This site asked an antibody to cover exposed aromatic side chains while also satisfying the lysines, arginine and glutamate around them. The target was a winged helix-turn-helix domain-containing protein from Muribaculum intestinale, and the binder was an Fv. All structures and outcomes here came from computation, not experiment.

Target sequence: MVPIFTKFFYPVLKFLESGTVQNLKSAVLYVSDYFNLSDEDCQEKIKSGRATKVYDRVQWTMTYLKAAGLIISPKRGRYVITSKGKEVLNSDVTELNQKDLCKVSPEFEDFFHGKN

Starting Fv: VH: DVQLQESGPSLVKPSQTLSLTCSVTGDSITGKAFSWIRKFPGNRLEYMGYVNLADDNYYNPSLKSRISITRDTSKNQYYLDLNSVTTEDTATYYCANWGLYYWGQGTLVTVSA VL: DIVLTQSPATLSVTPGNSVSLSCRASQSVGTDLHWYQQKSHESPRLLIKYATTRLSGIPSRFSGSGSGTDFTLSINSVETEDFGMYFCQQDDSDLRTFGGGTKLEIK

Co-folded model of the target and the binder:
């Protein structure tokens, strides 16, 4: 079963821990293994049918982690962890949610709440 | 400015489904999460649940069998359906963003025969 | 469920005097405790987030303190516009809960 969206935050950030530049396809493969997803899980589509649930959730996770300053995108479709992202992983946490992102990032709090 | 506005019936009969719409203007609901809250007579507030950008839900366990929160990003709206209402569901219903920073004006729904 | 108990239920005050409103949680919520004001016929307004952080535009006479289970909202020199209901709300658990409220009224 594909996990809920917020369950993707930690494993995606963890995937980027090494500091190398990565792409969405590699992140999808990593989290699919991390969650022990079946072939059926990996083929399940979002409501619009435009993407798989796993791909869509990884993509939105990159957007959220970037908005929080935990990763950057040096070019379209490429991602790398920041020093702030590494600091989050050096703690003893093994999960992250949107509240955690708000606590570490005022910029994410503004992004997430849509403040003008 | 971001604005949220509740709409729907003000009177619902017992056993029917209460259906409300939250219309969001000034920002897109795509990529964000939104909540429903209600306030009973006597000033008790109850968190009802949310829907996120991936259509995942959280529901208050006391409502879990009766509640559905959905959205339509093409209309920039999200919705509350509460099944099998009783007079105990009479309340002012609010929509809000996930963080409860921005609330709608609220809409009073009375459940009465 | 995390139960938030607010006291007193009603607090009568003469404008110009200072007050403190209490919120007690049935278990620790860390600093995930927020304060709202609601005036008659209005929606709730967030005053203080994370126990102590005043939102932009909230007058400096409002301040919050506490962590864990015991939290206080303080209003220095109450003004006539401050009368209304005050609620605390916790966000530590998936199920958010609110206190029963304190009514601040003119003495």
């Amino acid at each position: 079963m594909v996990p809920i969206f917020t369950k993707f935050f930690y494993p995606v950030l963890k995937f980027l821990e090494s500091g190398t530049v990565q792409n969405l396809k590699s992140a999808v493969l990593y989290v699919s293994d991390y969650f022990n997803l079946s072939d059926e899980d990996c083929q399940e589509k979002i409501k619009s049918g435009r993407a798989t649930k796993v791909y869509d959730r990884v993509q939105w996770t990159m957007t959220y982690l970037k908005a929080a300053g935990l990763i950057i995108s040096p070019k379209r479709g490429r991602y790398v962890i920041t020093s702030k992202g590494k600091e989050v992983l050096n703690s003893d946490v093994t999960e992250l949610n949107q509240k955690d992102l708000c606590k570490v990032s005022p910029e994410f709090e503004d992004f997430f709440h849509g403040k003008n | 400015d971001v604005q949220l506005q509740e709409s729907g019936p003000s009177l619902v009969k017992p056993s029917q489904t209460l259906s409300l719409t939250c219309s969001v203007t000034g920002d897109s609901i795509t990529g964000k999460a939104f909540s429903w809250i209600r306030k009973f007579p006597g000033n008790r507030l109850e968190y009802m649940g949310y829907v996120n950008l991936a259509d995942d839900n959280y529901y208050n366990p006391s409502l879990k069998s009766r509640i559905s929160i959905t959205r339509d990003t093409s209309k920039n709206q999200y919705y509350l359906d509460l099944n099998s209402v009783t007079t105990e569901d009479t309340a002012t219903y609010y929509c809000a963003n996930w963080g409860l920073y921005y609330w709608g004006q609220g809409t009073l729904v009375t459940v009465s025969a | 469920d995390i139960v938030l108990t607010q006291s007193p239920a009603t607090l009568s005050v003469t404008p110009g005097n200072s007050v403190s409103l209490s919120c007690r949680a049935s278990q620790s919520v860390g600093t995930d405790l927020h304060w709202y004001q609601q005036k008659s016929h209005e929606s709730p307004r967030l005053l203080i987030k994370y126990a102590t952080t005043r939102l932009s535009g909230i007058p400096s006479r409002f301040s919050g303190s506490g962590s864990g289970t015991d939290f206080t909202l303080s209003i220095n020199s109450v003004e006539t516009e401050d009368f209304g209901m005050y609620f605390c709300q916790q966000d530590d658990s998936d199920l958010r809960t609110f206190g029963g409220g304190t009514k601040l009224e003119i003495k």

Numbering runs sequentially along each chain. Binder residues are marked VH or VL, and unmarked residues are the target's. Each design was compared with the parent sequence, the best one up to that point.

## Design 1

VH L53V/N57V came with VL D92T. VH L53 had packed against F5, W60 and Y64, VH N57 had no regular partner, and VL D92 grazed K99. Predicted affinity was higher, and this became the parent sequence. The valine at VH 53 kept F5 and W60, and VL D91 gained a salt bridge to K99. Removing the neighbouring acid may have favored that pairing.

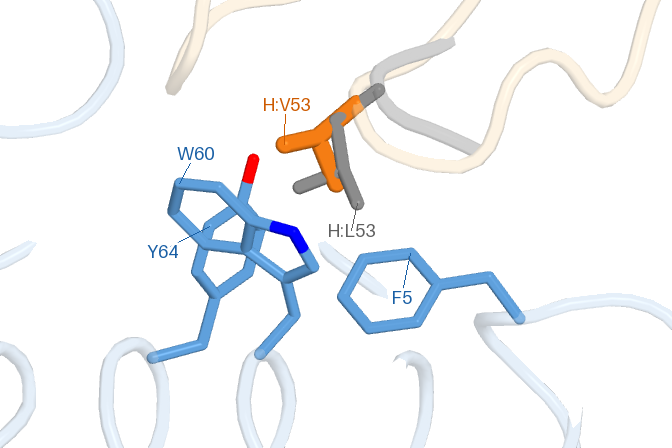
VH L53V beside F5, W60 and Y64, with the old side chain gray, the new one orange and target residues blue. In every panel, a dashed line is a polar contact in that particular model; the discussion ignores those that don't recur across predictions.

## Design 2

In VH T30P/A54Y with VL T92N, the old residues had touched W60, F5 and, lightly, K99, respectively. The result was a large predicted loss, with no reliable pose. Tyrosine may have crowded F5, or proline may have distorted CDR-H1.

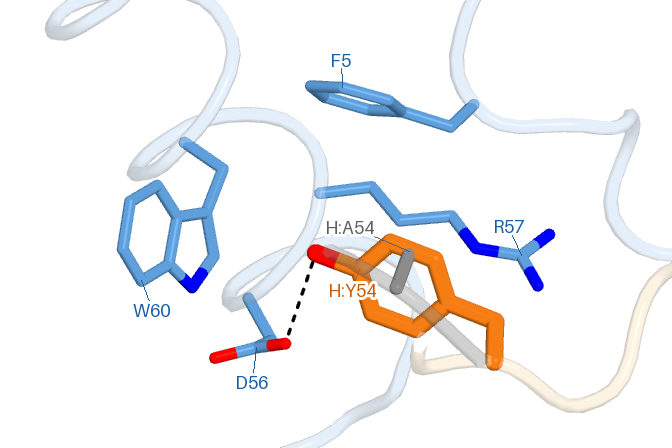
VH A54Y with F5, D56, R57 and W60.

## Design 3

VH V53R/G99S and VL D91E replaced the valine against F5 and W60, a glycine near H113, and the acid paired with K99. Predicted affinity fell sharply. The arginine reached Y64 and formed a salt bridge with the target's D56, but VL E91 lost the bridge to K99, and VH A33 stopped packing on F112. The longer acid probably placed its charge less well.

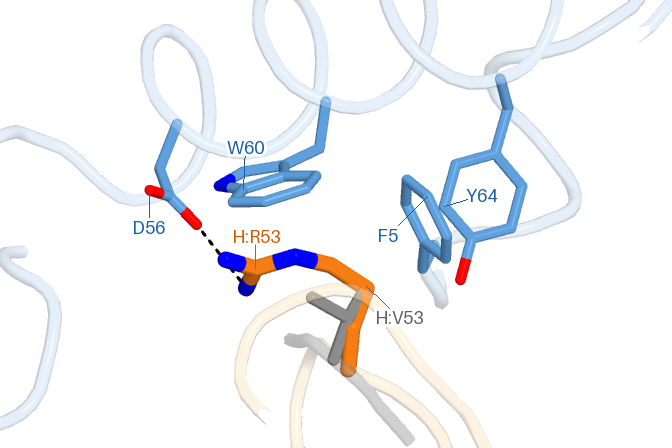
VH V53R among the target's F5, D56, W60 and Y64.

## Design 4

VH T30I/A33I was combined with VL T92K/L95N. VH T30 had rested on W60 and VH A33 on F112, while VL T92 brushed K99 and VL L95 had no lasting contact. A predicted gain made this the parent sequence. The isoleucines kept the same partners, plausibly covering more of each ring. VH A54 added packing on R57 and VH N97 a hydrogen bond to the H113 backbone, although VL K49 packed less against E109.

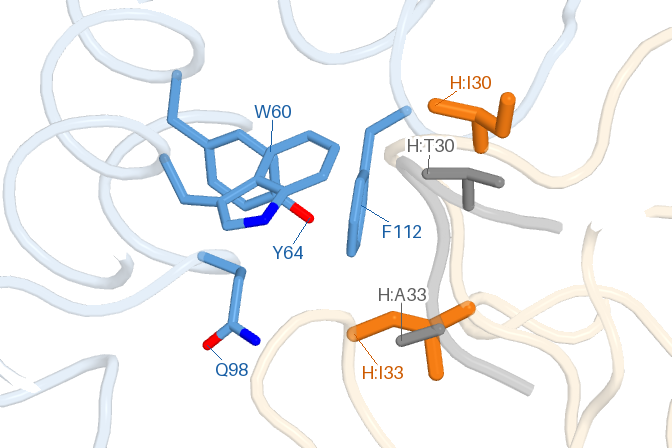
VH A33I and T30I with W60, Y64, Q98 and F112.

## Design 5

The changes were VH G31S/A54G/Y101N and VL K92R. VH G31 and A54 had made backbone hydrogen bonds to Y64 and R57, VH Y101 had engaged E109 and H113, and VL K92 skimmed K99. Predicted affinity was much lower, and no dependable pose emerged. Losing both the alanine methyl and the tyrosine ring likely removed useful packing.

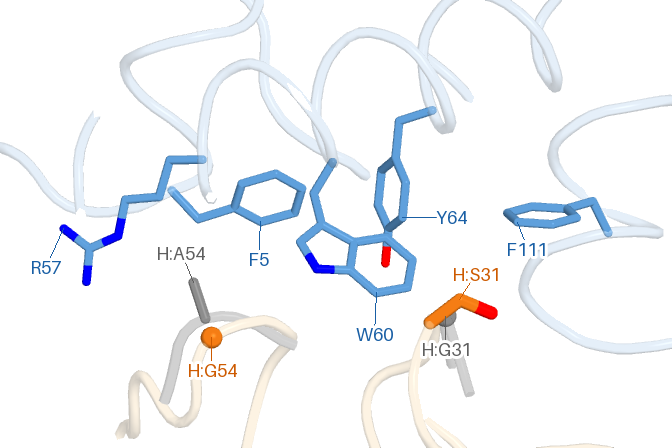
VH G31S and A54G near F5, R57, W60, Y64 and F111.

## Design 6

VH I33A/V53A shortened the side chains on F112 and on F5 and W60, while VL K92Y/S93T altered residues with little or no contact. This brought a predicted loss. VH A33 still touched F112, but VH A53 only grazed its aromatic neighbours, and the VH A54 packing on R57 and VH N97 bond to H113 disappeared. Alanine was probably too small to fill these spaces.

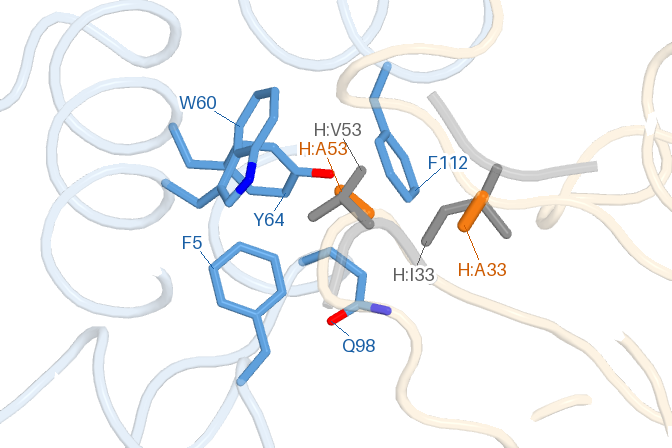
VH V53A and I33A with F5, W60, Y64, Q98 and F112.

## Design 7

VH K32P/N52R/A54V accompanied VL Y50S. VH K32 had lain loosely by F111 and F112, VH N52 by F5, VH A54 against F5 and R57, and VL Y50 against K103. The predicted loss was large, and the pose uncertain. Crowding near F5, a constrained CDR-H1 or the missing tyrosine could each have contributed.

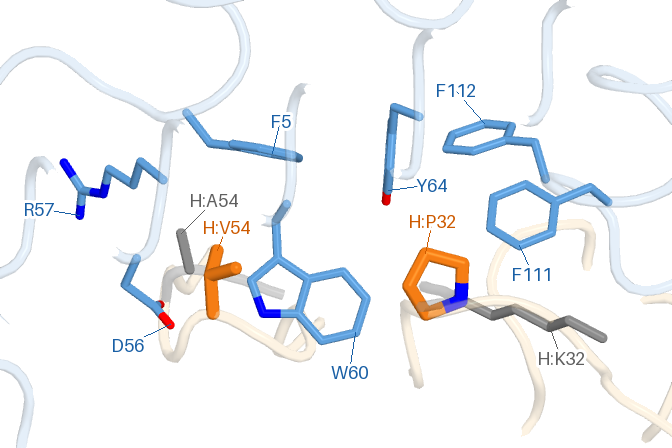
VH A54V and K32P with the target's F5, D56, R57, W60, Y64, F111 and F112.

## Design 8

VH D56N/W98E and VL D32M/D91K replaced the acids paired with R57, K99 and K103, and the tryptophan lying on Q98, K99 and F112. Predicted affinity dropped steeply, leaving no credible pose. The likely cause was lost charge pairing and aromatic packing, compounded by a lysine facing K99.

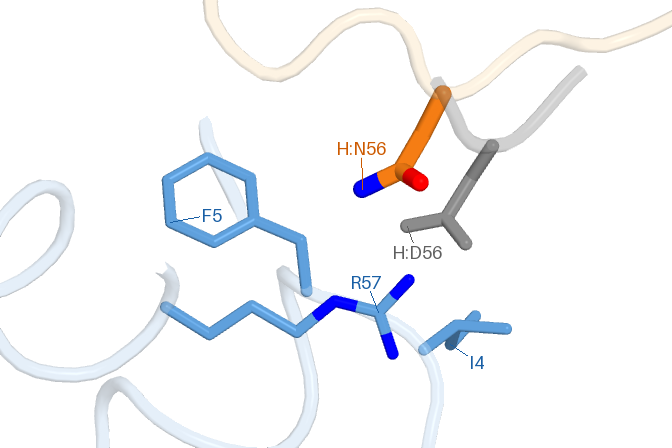
VH D56N, laid onto the parent's pose, beside I4, F5 and R57.

## Design 9

VH K32F/D56M/N97H/Y101S altered a light contact with F111 and F112, the salt bridge to R57, and hydrogen bonds to H113 and E109, in that order. A large predicted loss followed, and the Fv could not be placed reliably. Methionine cannot pair with arginine and serine has little of tyrosine's reach, so several anchors probably failed together.

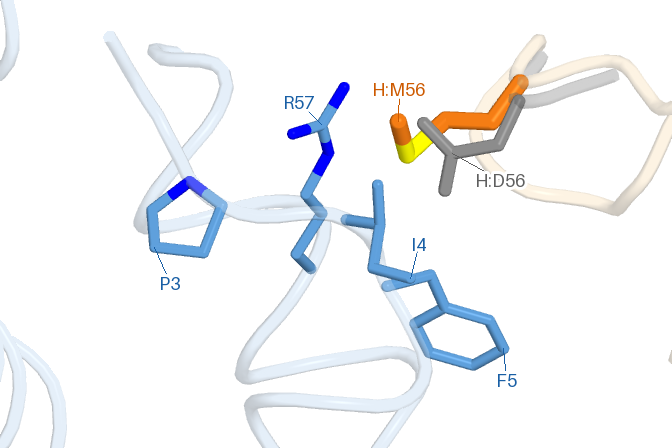
VH D56M with P3, I4, F5 and R57.

## Design 10

VL T52S/S93T/R96W changed residues that had no persistent contact with the target. Predicted affinity was lower. The new residues made none either, so the contacts did not explain the result.

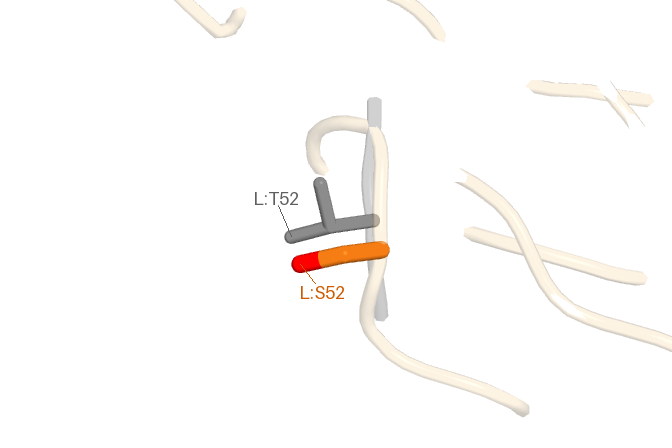
VL T52S, with no target residue near enough to draw.

## Design 11

In VH A54D/D55Q/N97M, the alanine had sat against F5 and R57, the aspartate had no stable partner, and the asparagine had bonded to the H113 backbone. Predicted affinity was far lower, without a trustworthy pose. A carboxylate against F5 may have been costly to desolvate, and methionine could not supply a comparable hydrogen bond.

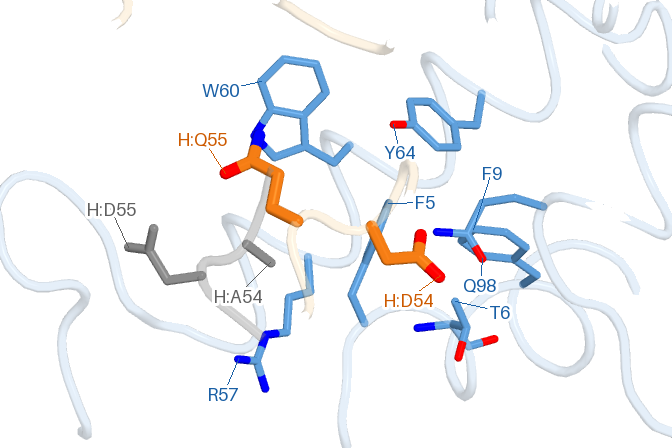
VH A54D and D55Q, laid onto the parent's pose, with F5, T6, F9, R57, W60, Y64 and Q98.

## Design 12

VH G31N/Y101W and VL D91I changed residues that had bonded to Y64, E109 and K99, respectively. The outcome was a large predicted loss. VH N31 packed on W60 and F111, VH W101 on E109 and H113, and VL I91 on K99. However, the hydrogen bonds to Y64 and E109 and the VL 91 salt bridge were gone, as was VH A54 packing on R57. Nonpolar contact apparently could not replace them.

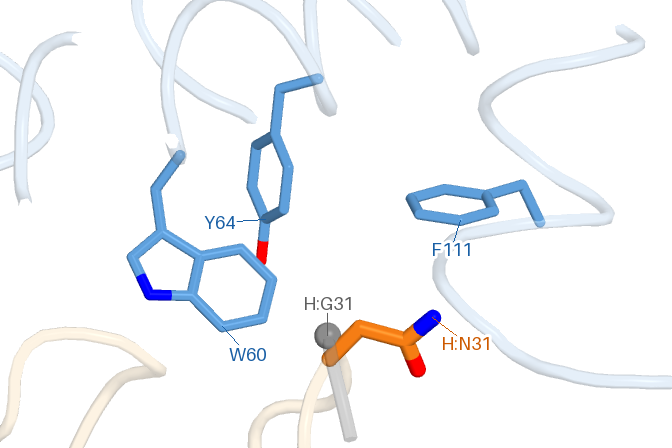
VH G31N beside W60, Y64 and F111.

## Design 13

VH F34Y/Y58F and VL L55M/R96W all replaced residues lacking a regular target contact. Predicted affinity rose, and this became the parent sequence. VH F58 packed on I4, perhaps more easily without the hydroxyl, and VH Y50 gained a hydrogen bond to Q98. VL R96W had also been in design 10, so its own effect remained unclear.

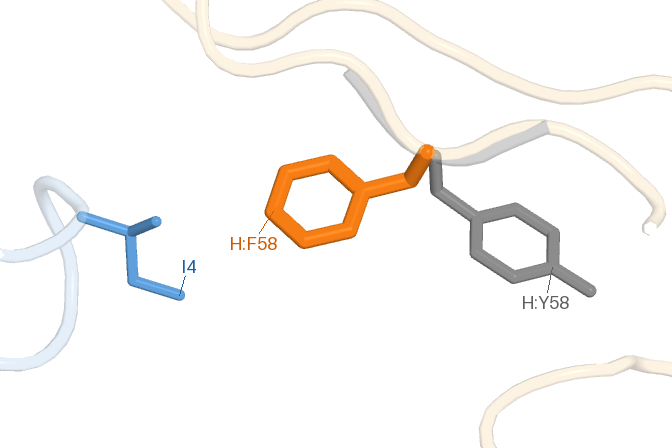
VH Y58F next to I4.

## Design 14

VH I33L/D56V/Y102Q was joined by VL D91E. The old VH residues had met F112, the I4, F5 and R57 patch, and N116, respectively, and VL D91 had paired with K99. Predicted affinity was much lower, and no convincing pose formed. Valine removed the charge facing R57, while glutamate may again have suited K99 poorly.

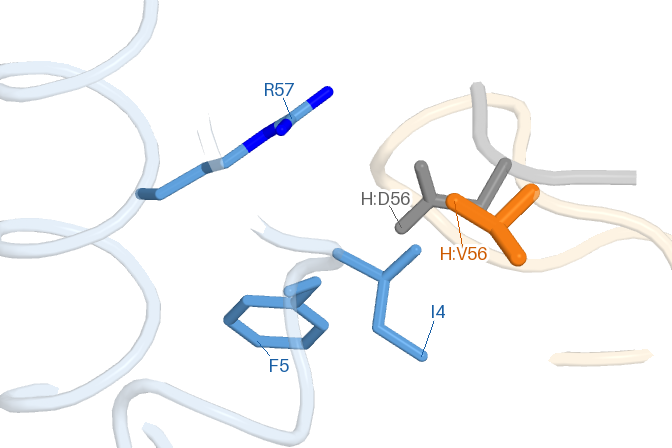
VH D56V with I4, F5 and R57.

## Design 15

VH K32F/A54Y came with VL D32E. VH K32 had packed on F111 and F112 and bonded to the F111 backbone, VH A54 had fitted against F5 and R57, and VL D32 had bridged K99 and K103. This gave a large predicted loss and an unresolved pose. Alanine's replacements, larger or smaller, had appeared only in losses, suggesting a close fit at VH 54, though none was tested alone.

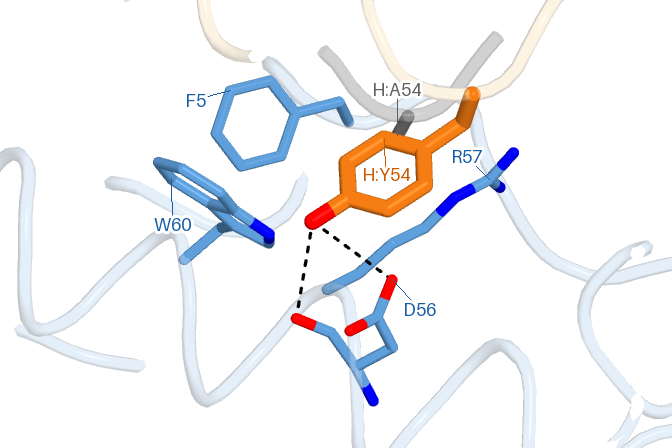
VH A54Y against the target's F5, D56, R57 and W60.

## Design 16

The changes were VH Y50Q/N52F/V53Y and VL K92E. VH Y50 had bonded to Q98, VH N52 and V53 had shared F5, the valine also meeting W60 and Y64, and VL K92 grazed K99. Predicted affinity fell heavily, with no well-defined pose. Adjacent new rings probably overfilled the space around F5.

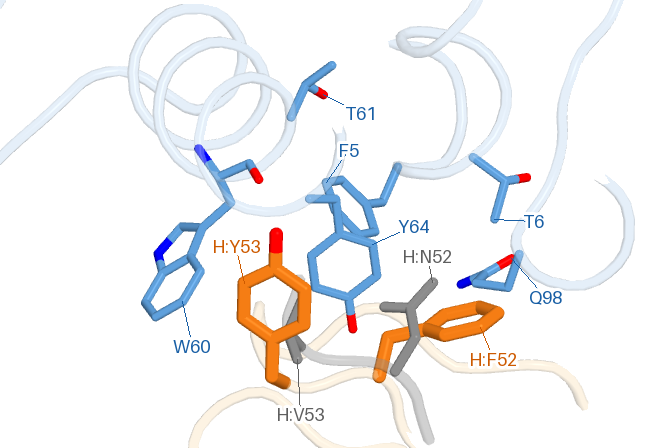
VH V53Y and N52F with F5, T6, W60, T61, Y64 and Q98.

## Design 17

VH I33A/V57N/F58Y and VL K92D restored starting residues. VH I33 had packed on F112 and VH F58 on I4, while the others had little or no contact. The predicted loss was large. VH A33 kept F112 and VH I30 regained W60, but the I4 contact at VH 58 and the VH Y50 bond to Q98 vanished. This supported the reverted changes as a group.

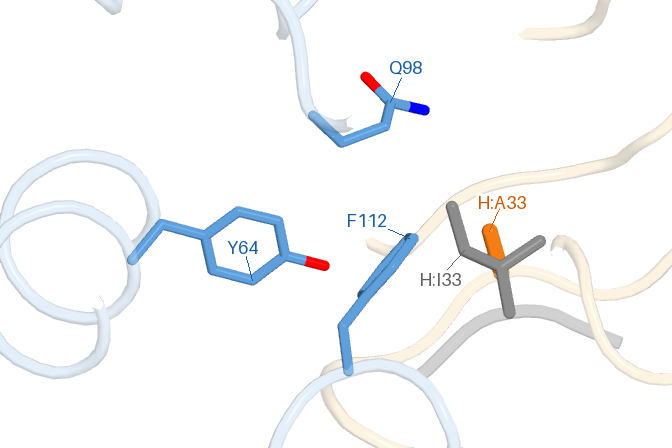
VH I33A near Y64, Q98 and F112.

## Design 18

VH D56V and VL K49N/D91W/K92W replaced the partners of R57, E109 and K99, plus a lysine at the rim. Predicted affinity was far lower, and the pose was unreliable. Stripping charge pairs from across the site was the likely reason.

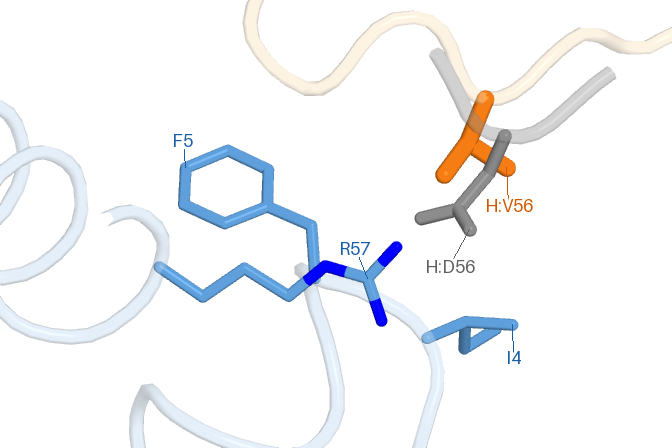
VH D56V beside I4, F5 and R57.

## What the target wanted

Design 13 was the best overall, with a confidently modelled interface and much higher predicted affinity than the start. It carried VH T30I/A33I/F34Y/L53V/N57V/Y58F and VL L55M/D92K/L95N/R96W.

Final Fv: VH: DVQLQESGPSLVKPSQTLSLTCSVTGDSIIGKIYSWIRKFPGNRLEYMGYVNVADDVFYNPSLKSRISITRDTSKNQYYLDLNSVTTEDTATYYCANWGLYYWGQGTLVTVSA VL: DIVLTQSPATLSVTPGNSVSLSCRASQSVGTDLHWYQQKSHESPRLLIKYATTRMSGIPSRFSGSGSGTDFTLSINSVETEDFGMYFCQQDKSDNWTFGGGTKLEIK

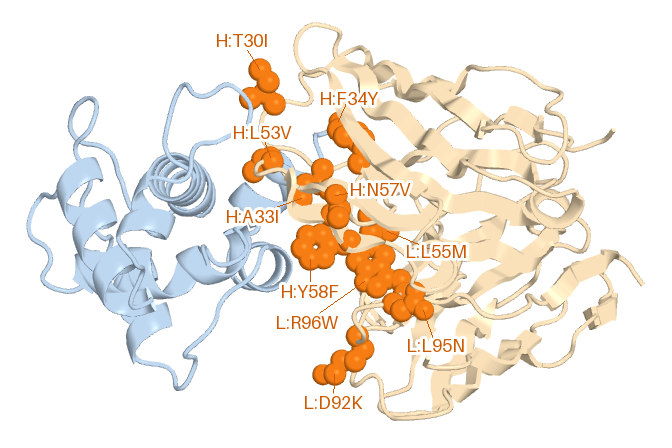
The final complex, with the target pale blue, the binder pale orange and side chains that differ from the start as orange spheres.

Changes always came in groups, so preferences at single positions remained inferences. The predictions favored compact hydrophobic side chains against the target's rings: VH I33 on F112, VH V53 on F5, W60 and Y64, and VH A54 by F5 and R57. Aromatics suited other places, with VH F58 on I4, VH W98 on Q98, K99 and F112, and VL Y50 on K103.

They also favored keeping the charge pairs: VH D56 with R57, VL D32 with K99 and K103, VL D91 with K99, and VL K49 with E109. Hydrogen bonds from VH G31 to Y64, VH K32 to F111, VH Y50 to Q98 and VH Y101 to E109 completed the fit. The predictions argued against bulky residues at VH 52 to 54, alanine at VH 33 or 53, proline in CDR-H1, and replacing the paired aspartates, even with glutamate.